# Shaping a nanobody against a prolamin-like domain

Our target is a prolamin-like domain containing protein from Cannabaceae.

Target sequence: MEVFCLATRATAIMLMLQGVLVVTTSTAAPPPVSEFLHDCEVKIASCGKEIFLNIVKNATVTTACCHRLVFMGKPCHDGLVSHLVSLPSFKGNKAQLLAAAQRIWDYCASVPY

Starting nanobody, numbered sequentially along the chain: QVQLVESGGGLVQAGGSLRLSCAASGSTSNLFAMGWYRQAPGKQRELVAVIIGEVLPSYADSVEGRSTISSDNAKNTVYLQLSSLKPEDTAVYYCNAVVFQDSDSIDVEEYWGQGTQVTVSS

Folding the sequences together gives this model.
Amino acid sequence: MEVFCLATRATAIMLMLQGVLVVTTSTAAPPPVSEFLHDCEVKIASCGKEIFLNIVKNATVTTACCHRLVFMGKPCHDGLVSHLVSLPSFKGNKAQLLAAAQRIWDYCASVPY
Amino acid sequence: QVQLVESGGGLVQAGGSLRLSCAASGSTSNLFAMGWYRQAPGKQRELVAVIIGEVLPSYADSVEGRSTISSDNAKNTVYLQLSSLKPEDTAVYYCNAVVFQDSDSIDVEEYWGQGTQVTVSS
Repeated sequence: MEVFCLATRATAIMLMLQGVLVVTTSTAAPPPVSEFLHDCEVKIASCGKEIFLNIVKNATVTTACCHRLVFMGKPCHDGLVSHLVSLPSFKGNKAQLLAAAQRIWDYCASVPY
Repeated sequence: QVQLVESGGGLVQAGGSLRLSCAASGSTSNLFAMGWYRQAPGKQRELVAVIIGEVLPSYADSVEGRSTISSDNAKNTVYLQLSSLKPEDTAVYYCNAVVFQDSDSIDVEEYWGQGTQVTVSS
């Protein structure tokens, strides 16, 4: 049963035409992000939370995560931050977050490799 | 001001799967991110997964490829699906929430649940 129809064994065949796209929606899926930003998120992985907490709580950023940020690159950094402040759930001060994101980039770019 | 209630923990055999739930209540209008940490006996608490703004999931390397974090924003609930469970996944799993203190700053507060035990037997 191929086509991975395990969760849809009996009914999958009857719905192959249309509503089949809901085949896995037992929970709300995140809205799609652009493929570029998705690739950025993979590159930064769990270091993204560490960077964010530095921006909003002055938490320490490890040298390893600074290197990962710089490896991900400035276009990714700027894109992820811009997307983050544009989210409906973002309730903070946009200008302050953008400024803090620039400061952490500058700091991490100066860390010896 | 935000209360987090975890559920879904328990005993499971290695190779099995589990779904954890965390419901947030209280002053949730400035809720920005939710996630899961875990702490095994004698170890430091470590990040497992986080979802920011319901759209940006991120995972620790140790669970990448076998975990999925998702949210139901209508219920202020976040889920963590773990599969291919290993004895090393045995820990207390804590829900975490990040909330902006107000709309004129970027200062945040973190809230923690009481934890739910996950035990993976070999």

Every structure here is a model, and every verdict on binding is a prediction drawn from the modelled interface, with nothing measured.

## V55L + P57I + S105T

Let's begin with the starting design as our incumbent. In CDR2, V55 rests against target L87 and P57 grazes target E41. In CDR3, S105 shares a backbone hydrogen bond with target N93.

With all three mutated, predicted affinity rises, and this mutant becomes the incumbent. L55 takes over from binder L56 against target H83, I57 hydrogen-bonds through its backbone to E41, and T105 keeps the N93 bond. Replacing proline frees a backbone NH, which may help, but we can't divide the credit.

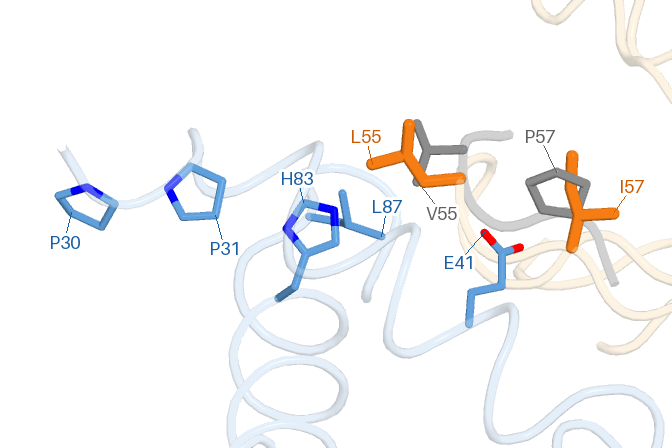
V55L and P57I near target E41, H83 and L87, with old side chains in gray, new ones in orange and target residues in blue. Throughout, dashed lines are the polar contacts of just the one model drawn; the text follows the consensus of the predictions, so the two can differ.

## E54G

Next door in CDR2, E54 only brushes target S89. Remove its side chain and computed binding is essentially unchanged, so the incumbent stays. G54 makes no lasting contact, while binder G53 gains a backbone hydrogen bond to S89 and L55 shifts from target H83 to L87. The glutamate apparently contributes little.

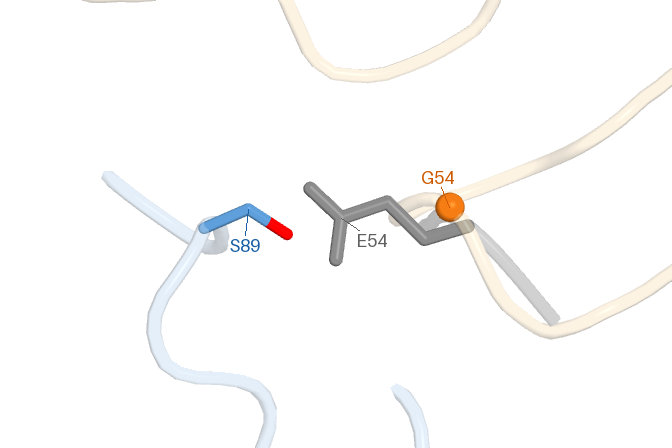
E54G beside target S89.

## G53V

What about G53, the CDR2 glycine that skims target L87 and S89? With valine here, the modelled interaction gets much weaker, and we keep the incumbent. The mutant has no reliable placement on the target. Perhaps a branched side chain lacks room, or the loop needs a bend that only glycine makes easily.

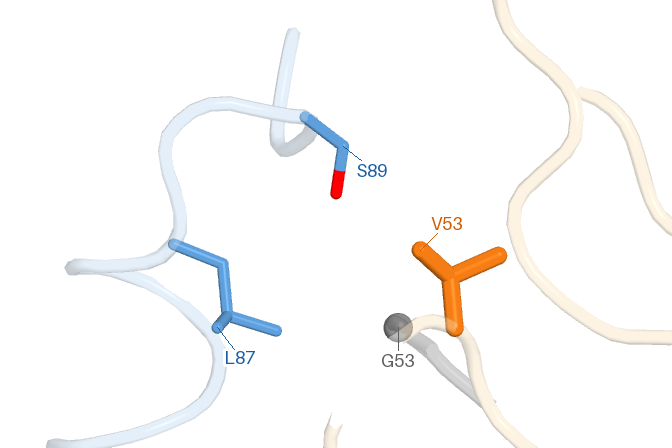
G53V with target L87 and S89.

## F32D

Over in CDR1, F32 nestles among target F52, L84, L87, S89 and F90. Aspartate is predicted to diminish binding sharply, and we drop it. The model can no longer settle on a binding mode, plausibly because we have traded a ring suited to this greasy patch for a charge that is costly to bury.

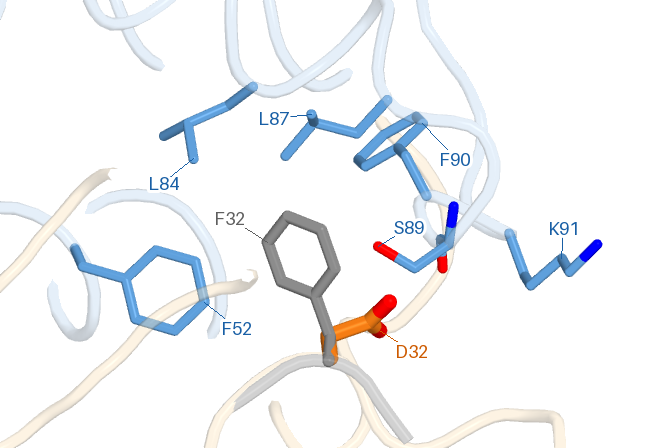
F32D laid onto the earlier design's pose, among target F52, L84, L87 and F90.

## N30G

Also in CDR1, N30 lies against target K91. Change it to glycine and computed binding goes up, giving us a new incumbent. G30 scarcely meets K91, but binder I52 now reaches target L84, and binder F100 reaches target V56. A smaller, more flexible residue may let those hydrophobic side chains settle in.

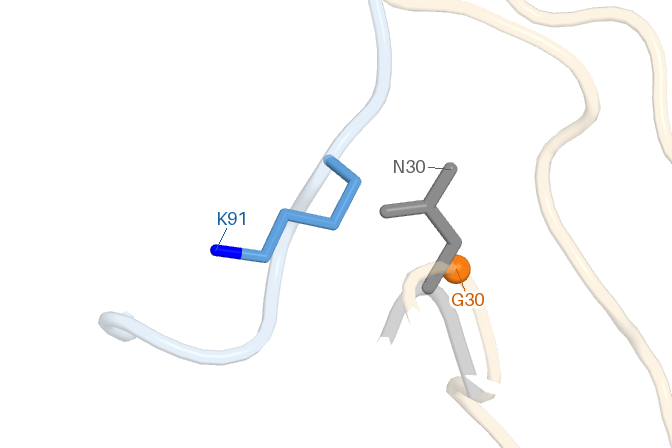
N30G next to target K91.

## L56H

Back in CDR2, L56 leans on target E41 and L80. With histidine, predicted affinity falls, and the incumbent holds. H56 stays against E41 and even hydrogen-bonds to it, but loses L80. The new bond apparently doesn't repay the loss of leucine's nonpolar contact.

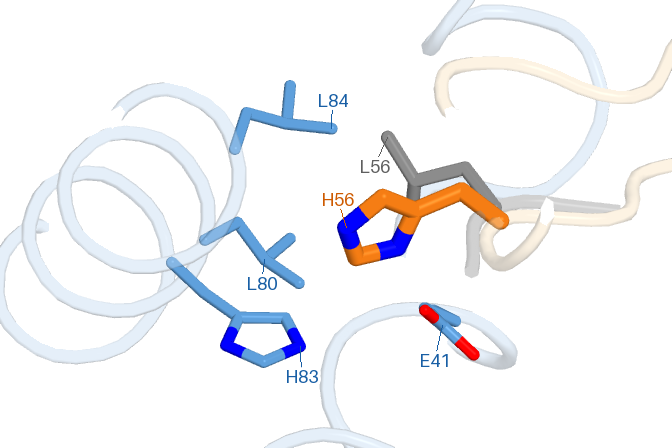
L56H near target E41 and L80, with the old binder laid onto the new pose.

## G30D + D102S + E110V

Here G30 in CDR1 sits lightly by target K91, and D102 in CDR3 by K91 and G92. E110, also in CDR3, touches target L53 and forms a salt bridge with K57.

Computed binding goes down steeply, so none of these is kept. No dependable pose emerges. Valine cannot make that salt bridge, and aspartate undoes the glycine at 30, but any of the mutations could be responsible.

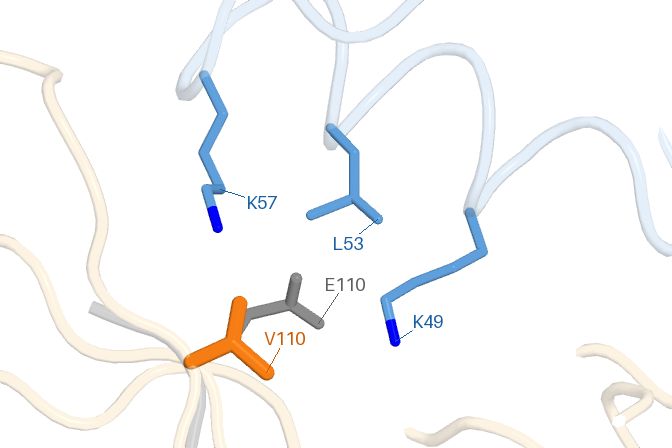
E110V laid onto the earlier design's pose, near target K49, L53 and K57.

## L55V + I57P + V98I

This mutant restores two original CDR2 residues and enlarges one in CDR3. In the incumbent, L55 contacts target L37, L80, H83 and L84, I57 has its backbone bond to E41, and V98 sits at the fringe of target K49, F52 and L53.

The modelled interaction gets far weaker, and the incumbent remains. V55 only grazes H83 and L87, and P57 loses the hydrogen bond. I98 reaches F52, but binder I52 loses both F52 and K49. A loosened CDR2 could explain the result, despite a new salt bridge from binder D61 to target R68, though the mutations aren't separated here.

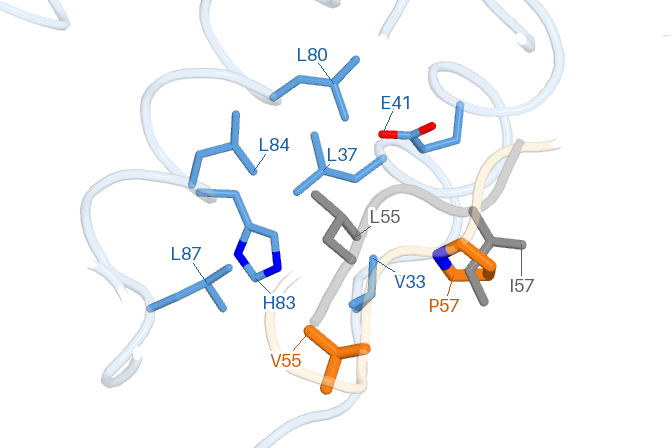
L55V and I57P near target L37, E41, L80, H83 and L84.

## V98G

Now take V98 alone, with its marginal contacts to target K49, F52 and L53. Glycine is predicted to boost binding, and we carry it forward in a new incumbent.

G98 has no persistent contact itself. Binder F32, L47 and L55 pick up target L87, K49 and E41 respectively, while other contacts go, including the hydrogen bond from framework Y37 to target K49. Removing bulk may let the surfaces reseat, although this mixed exchange doesn't clearly explain the gain.

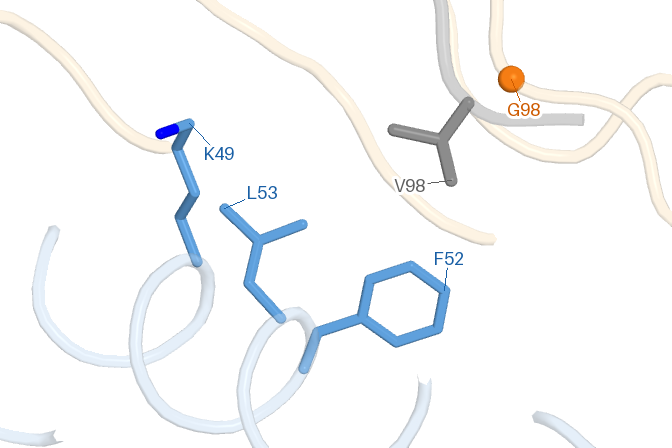
V98G facing target K49, F52 and L53.

## S29D + G30V + F100H

In CDR1, S29 and G30 hover near the target loop around S89 and K91. In CDR3, F100 presses against target F52, V56, F90, K91 and G92.

Predicted affinity falls a long way, and we discard the set. The model cannot place this mutant with confidence. Histidine may be too polar for F100's site, or valine too bulky at 30, but we can't single out a cause.

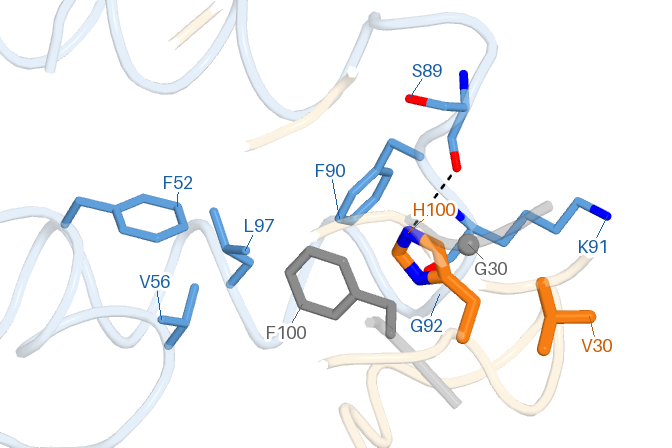
F100H and G30V with target F52, V56, F90 and K91.

## F100S

So consider F100 by itself, spanning target F52 and V56 and the loop from F90 to G92. With serine, computed binding goes down heavily, leaving the incumbent in place. The nanobody adopts a different pose, with S100 against target S86 and L87. That suggests the large nonpolar ring helps fix the orientation of the whole binder.

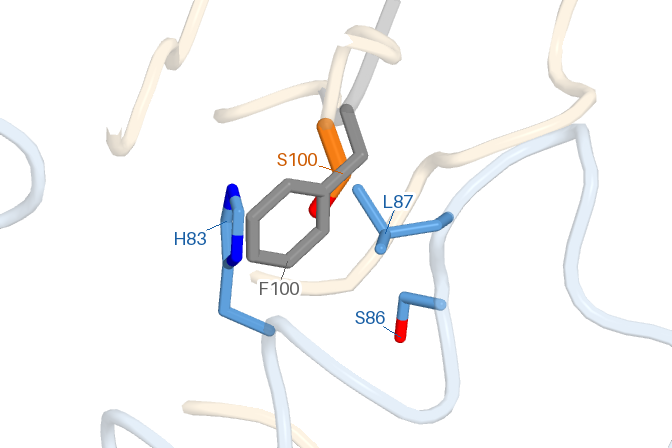
F100S near target H83, S86 and L87, with the old binder laid onto the new pose.

## L55F

In CDR2, L55 now lies against target E41 and L80. Give it an aromatic ring and the modelled interaction gets weaker, so leucine stays. F55 keeps L80 and reaches target L37 and H83, but binder L56 loses L80, binder S58 loses target K49, and binder Y59 loses its backbone bond to target S46. The ring seems to fit at its neighbours' expense.

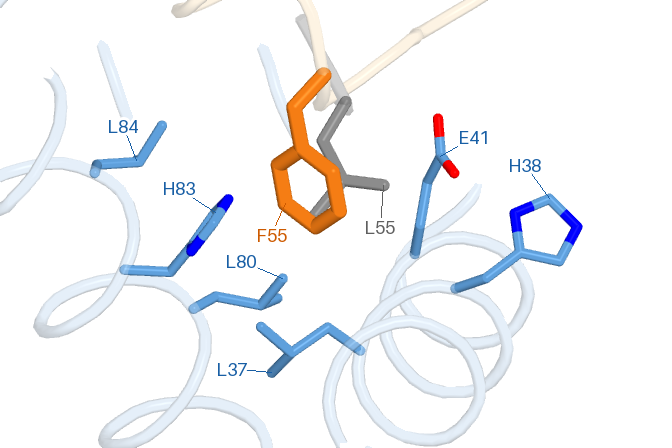
L55F among target L37, E41, L80 and H83.

## S29L

S29, in CDR1, has only glancing contact with target P88, S89 and K91. Leucine is predicted to diminish binding greatly, and we don't adopt it. L29 still just skirts S89 and K91, while over in CDR2, I52 and S58 lose target K49 and L55 loses target E41. The local contacts don't account for so large an effect.

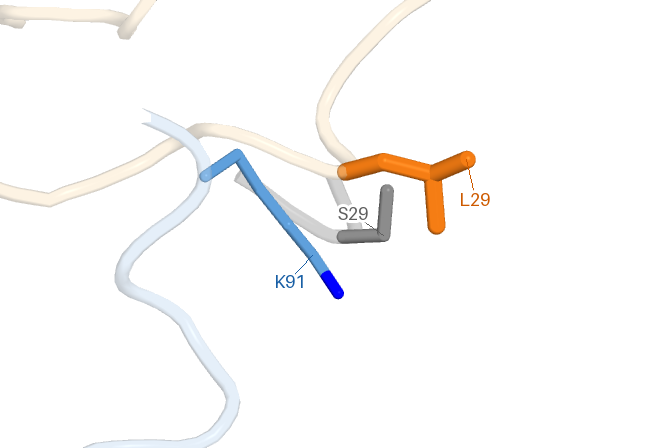
S29L beside target K91.

## F32R + E54I + S58D

Recall that F32 in CDR1 occupies the patch around target F52, L84 and F90. In CDR2, E54 is at the edge of target L87, while S58 hydrogen-bonds to the backbone of target S46 and touches K49.

Predicted affinity falls sharply, and the incumbent stands. No trustworthy pose is found. Arginine, like aspartate earlier, would put a charge into a hydrophobic site, but E54I and S58D may also contribute.

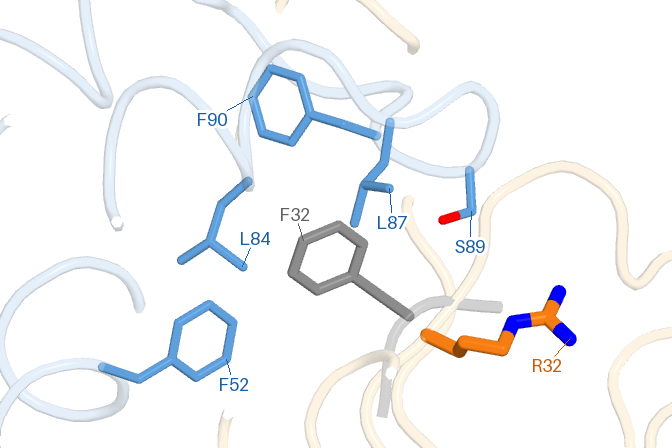
F32R laid onto the earlier design's pose, among target F52, L84, L87 and F90.

## L56R

We return to L56 in CDR2, which now rests on target L80. With arginine, computed binding goes down by a wide margin, so we keep leucine. R56 touches L80 and E41 and forms a backbone hydrogen bond to E41, yet binder L55 loses both those partners and binder F32 loses target L87. As with histidine, a polar residue seems a poor substitute here, even beside a glutamate.

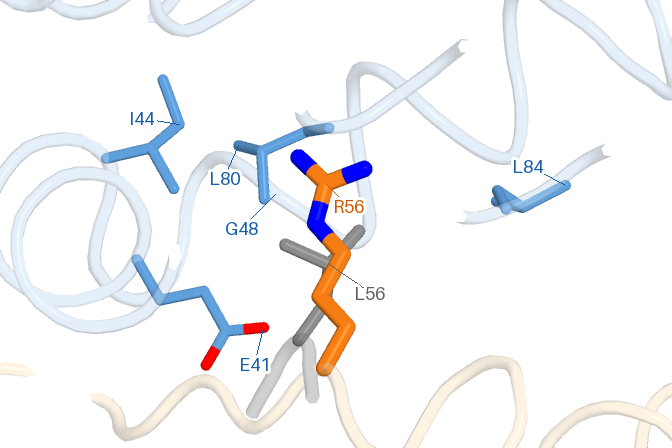
L56R near target E41, I44, L80 and L84.

## L55V

Here we shorten L55 alone, the CDR2 residue against target E41 and L80. The modelled interaction gets much weaker, and the incumbent is unchanged. V55 contacts target H83 instead, binder Y59 loses its bond to target S46, and binder F100 loses target F52. With phenylalanine also predicted to bind less well, leucine appears to have the reach and shape that seat this loop.

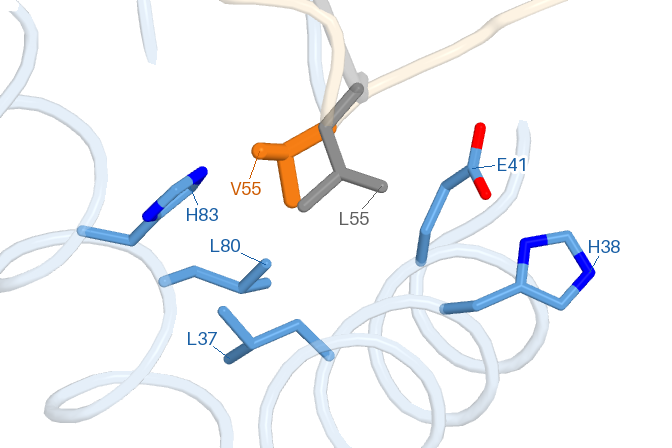
L55V with target L37, E41, L80 and H83.

## What the predictions favor

The best design overall carries N30G + V55L + P57I + V98G + S105T. Its interface is confidently modelled, and its predicted affinity is far above that of the start.

Final sequence: QVQLVESGGGLVQAGGSLRLSCAASGSTSGLFAMGWYRQAPGKQRELVAVIIGELLISYADSVEGRSTISSDNAKNTVYLQLSSLKPEDTAVYYCNAGVFQDSDTIDVEEYWGQGTQVTVSS

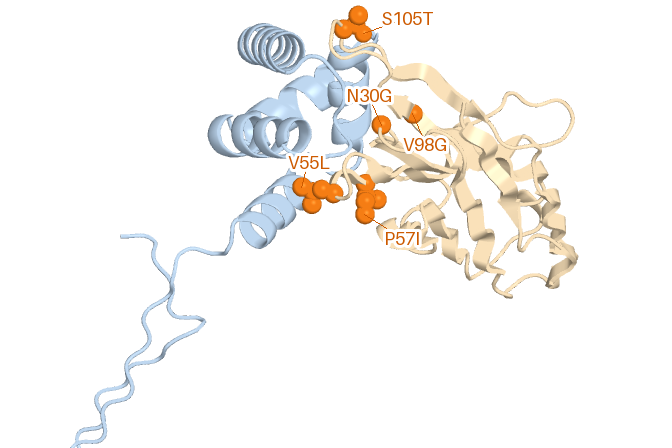
The final complex, with the target in pale blue, the binder in pale orange and side chains that differ from the start as orange spheres.

So what does this target want? First, the predictions favor large nonpolar rings at binder positions 32 and 100. Both phenylalanines meet target F52 and F90, with F32 extending to L84 and L87, and F100 to V56.

Second, they favor leucines at binder 55 and 56, against target L80. Beside them, CDR2 hydrogen-bonds to target E41 through the backbone of I57, and to target S46 through S58 and Y59. In CDR3, binder residues 103 to 105 make backbone bonds to target K91, N93 and Q96, while I106 and V108 cover target I55, L97 and V56, although these contacts are not tested individually.

Third, they favor glycine at binder 30, 53 and 98, where space or flexibility seems to matter more than direct contact. Position 54 can lose its side chain with little predicted effect.

The predictions argue against polar or charged residues at binder 32, 56 and 100, valine or phenylalanine at 55, valine at 53 and leucine at 29. Be wary, too, of a mutation that gains a contact of its own while displacing its neighbours.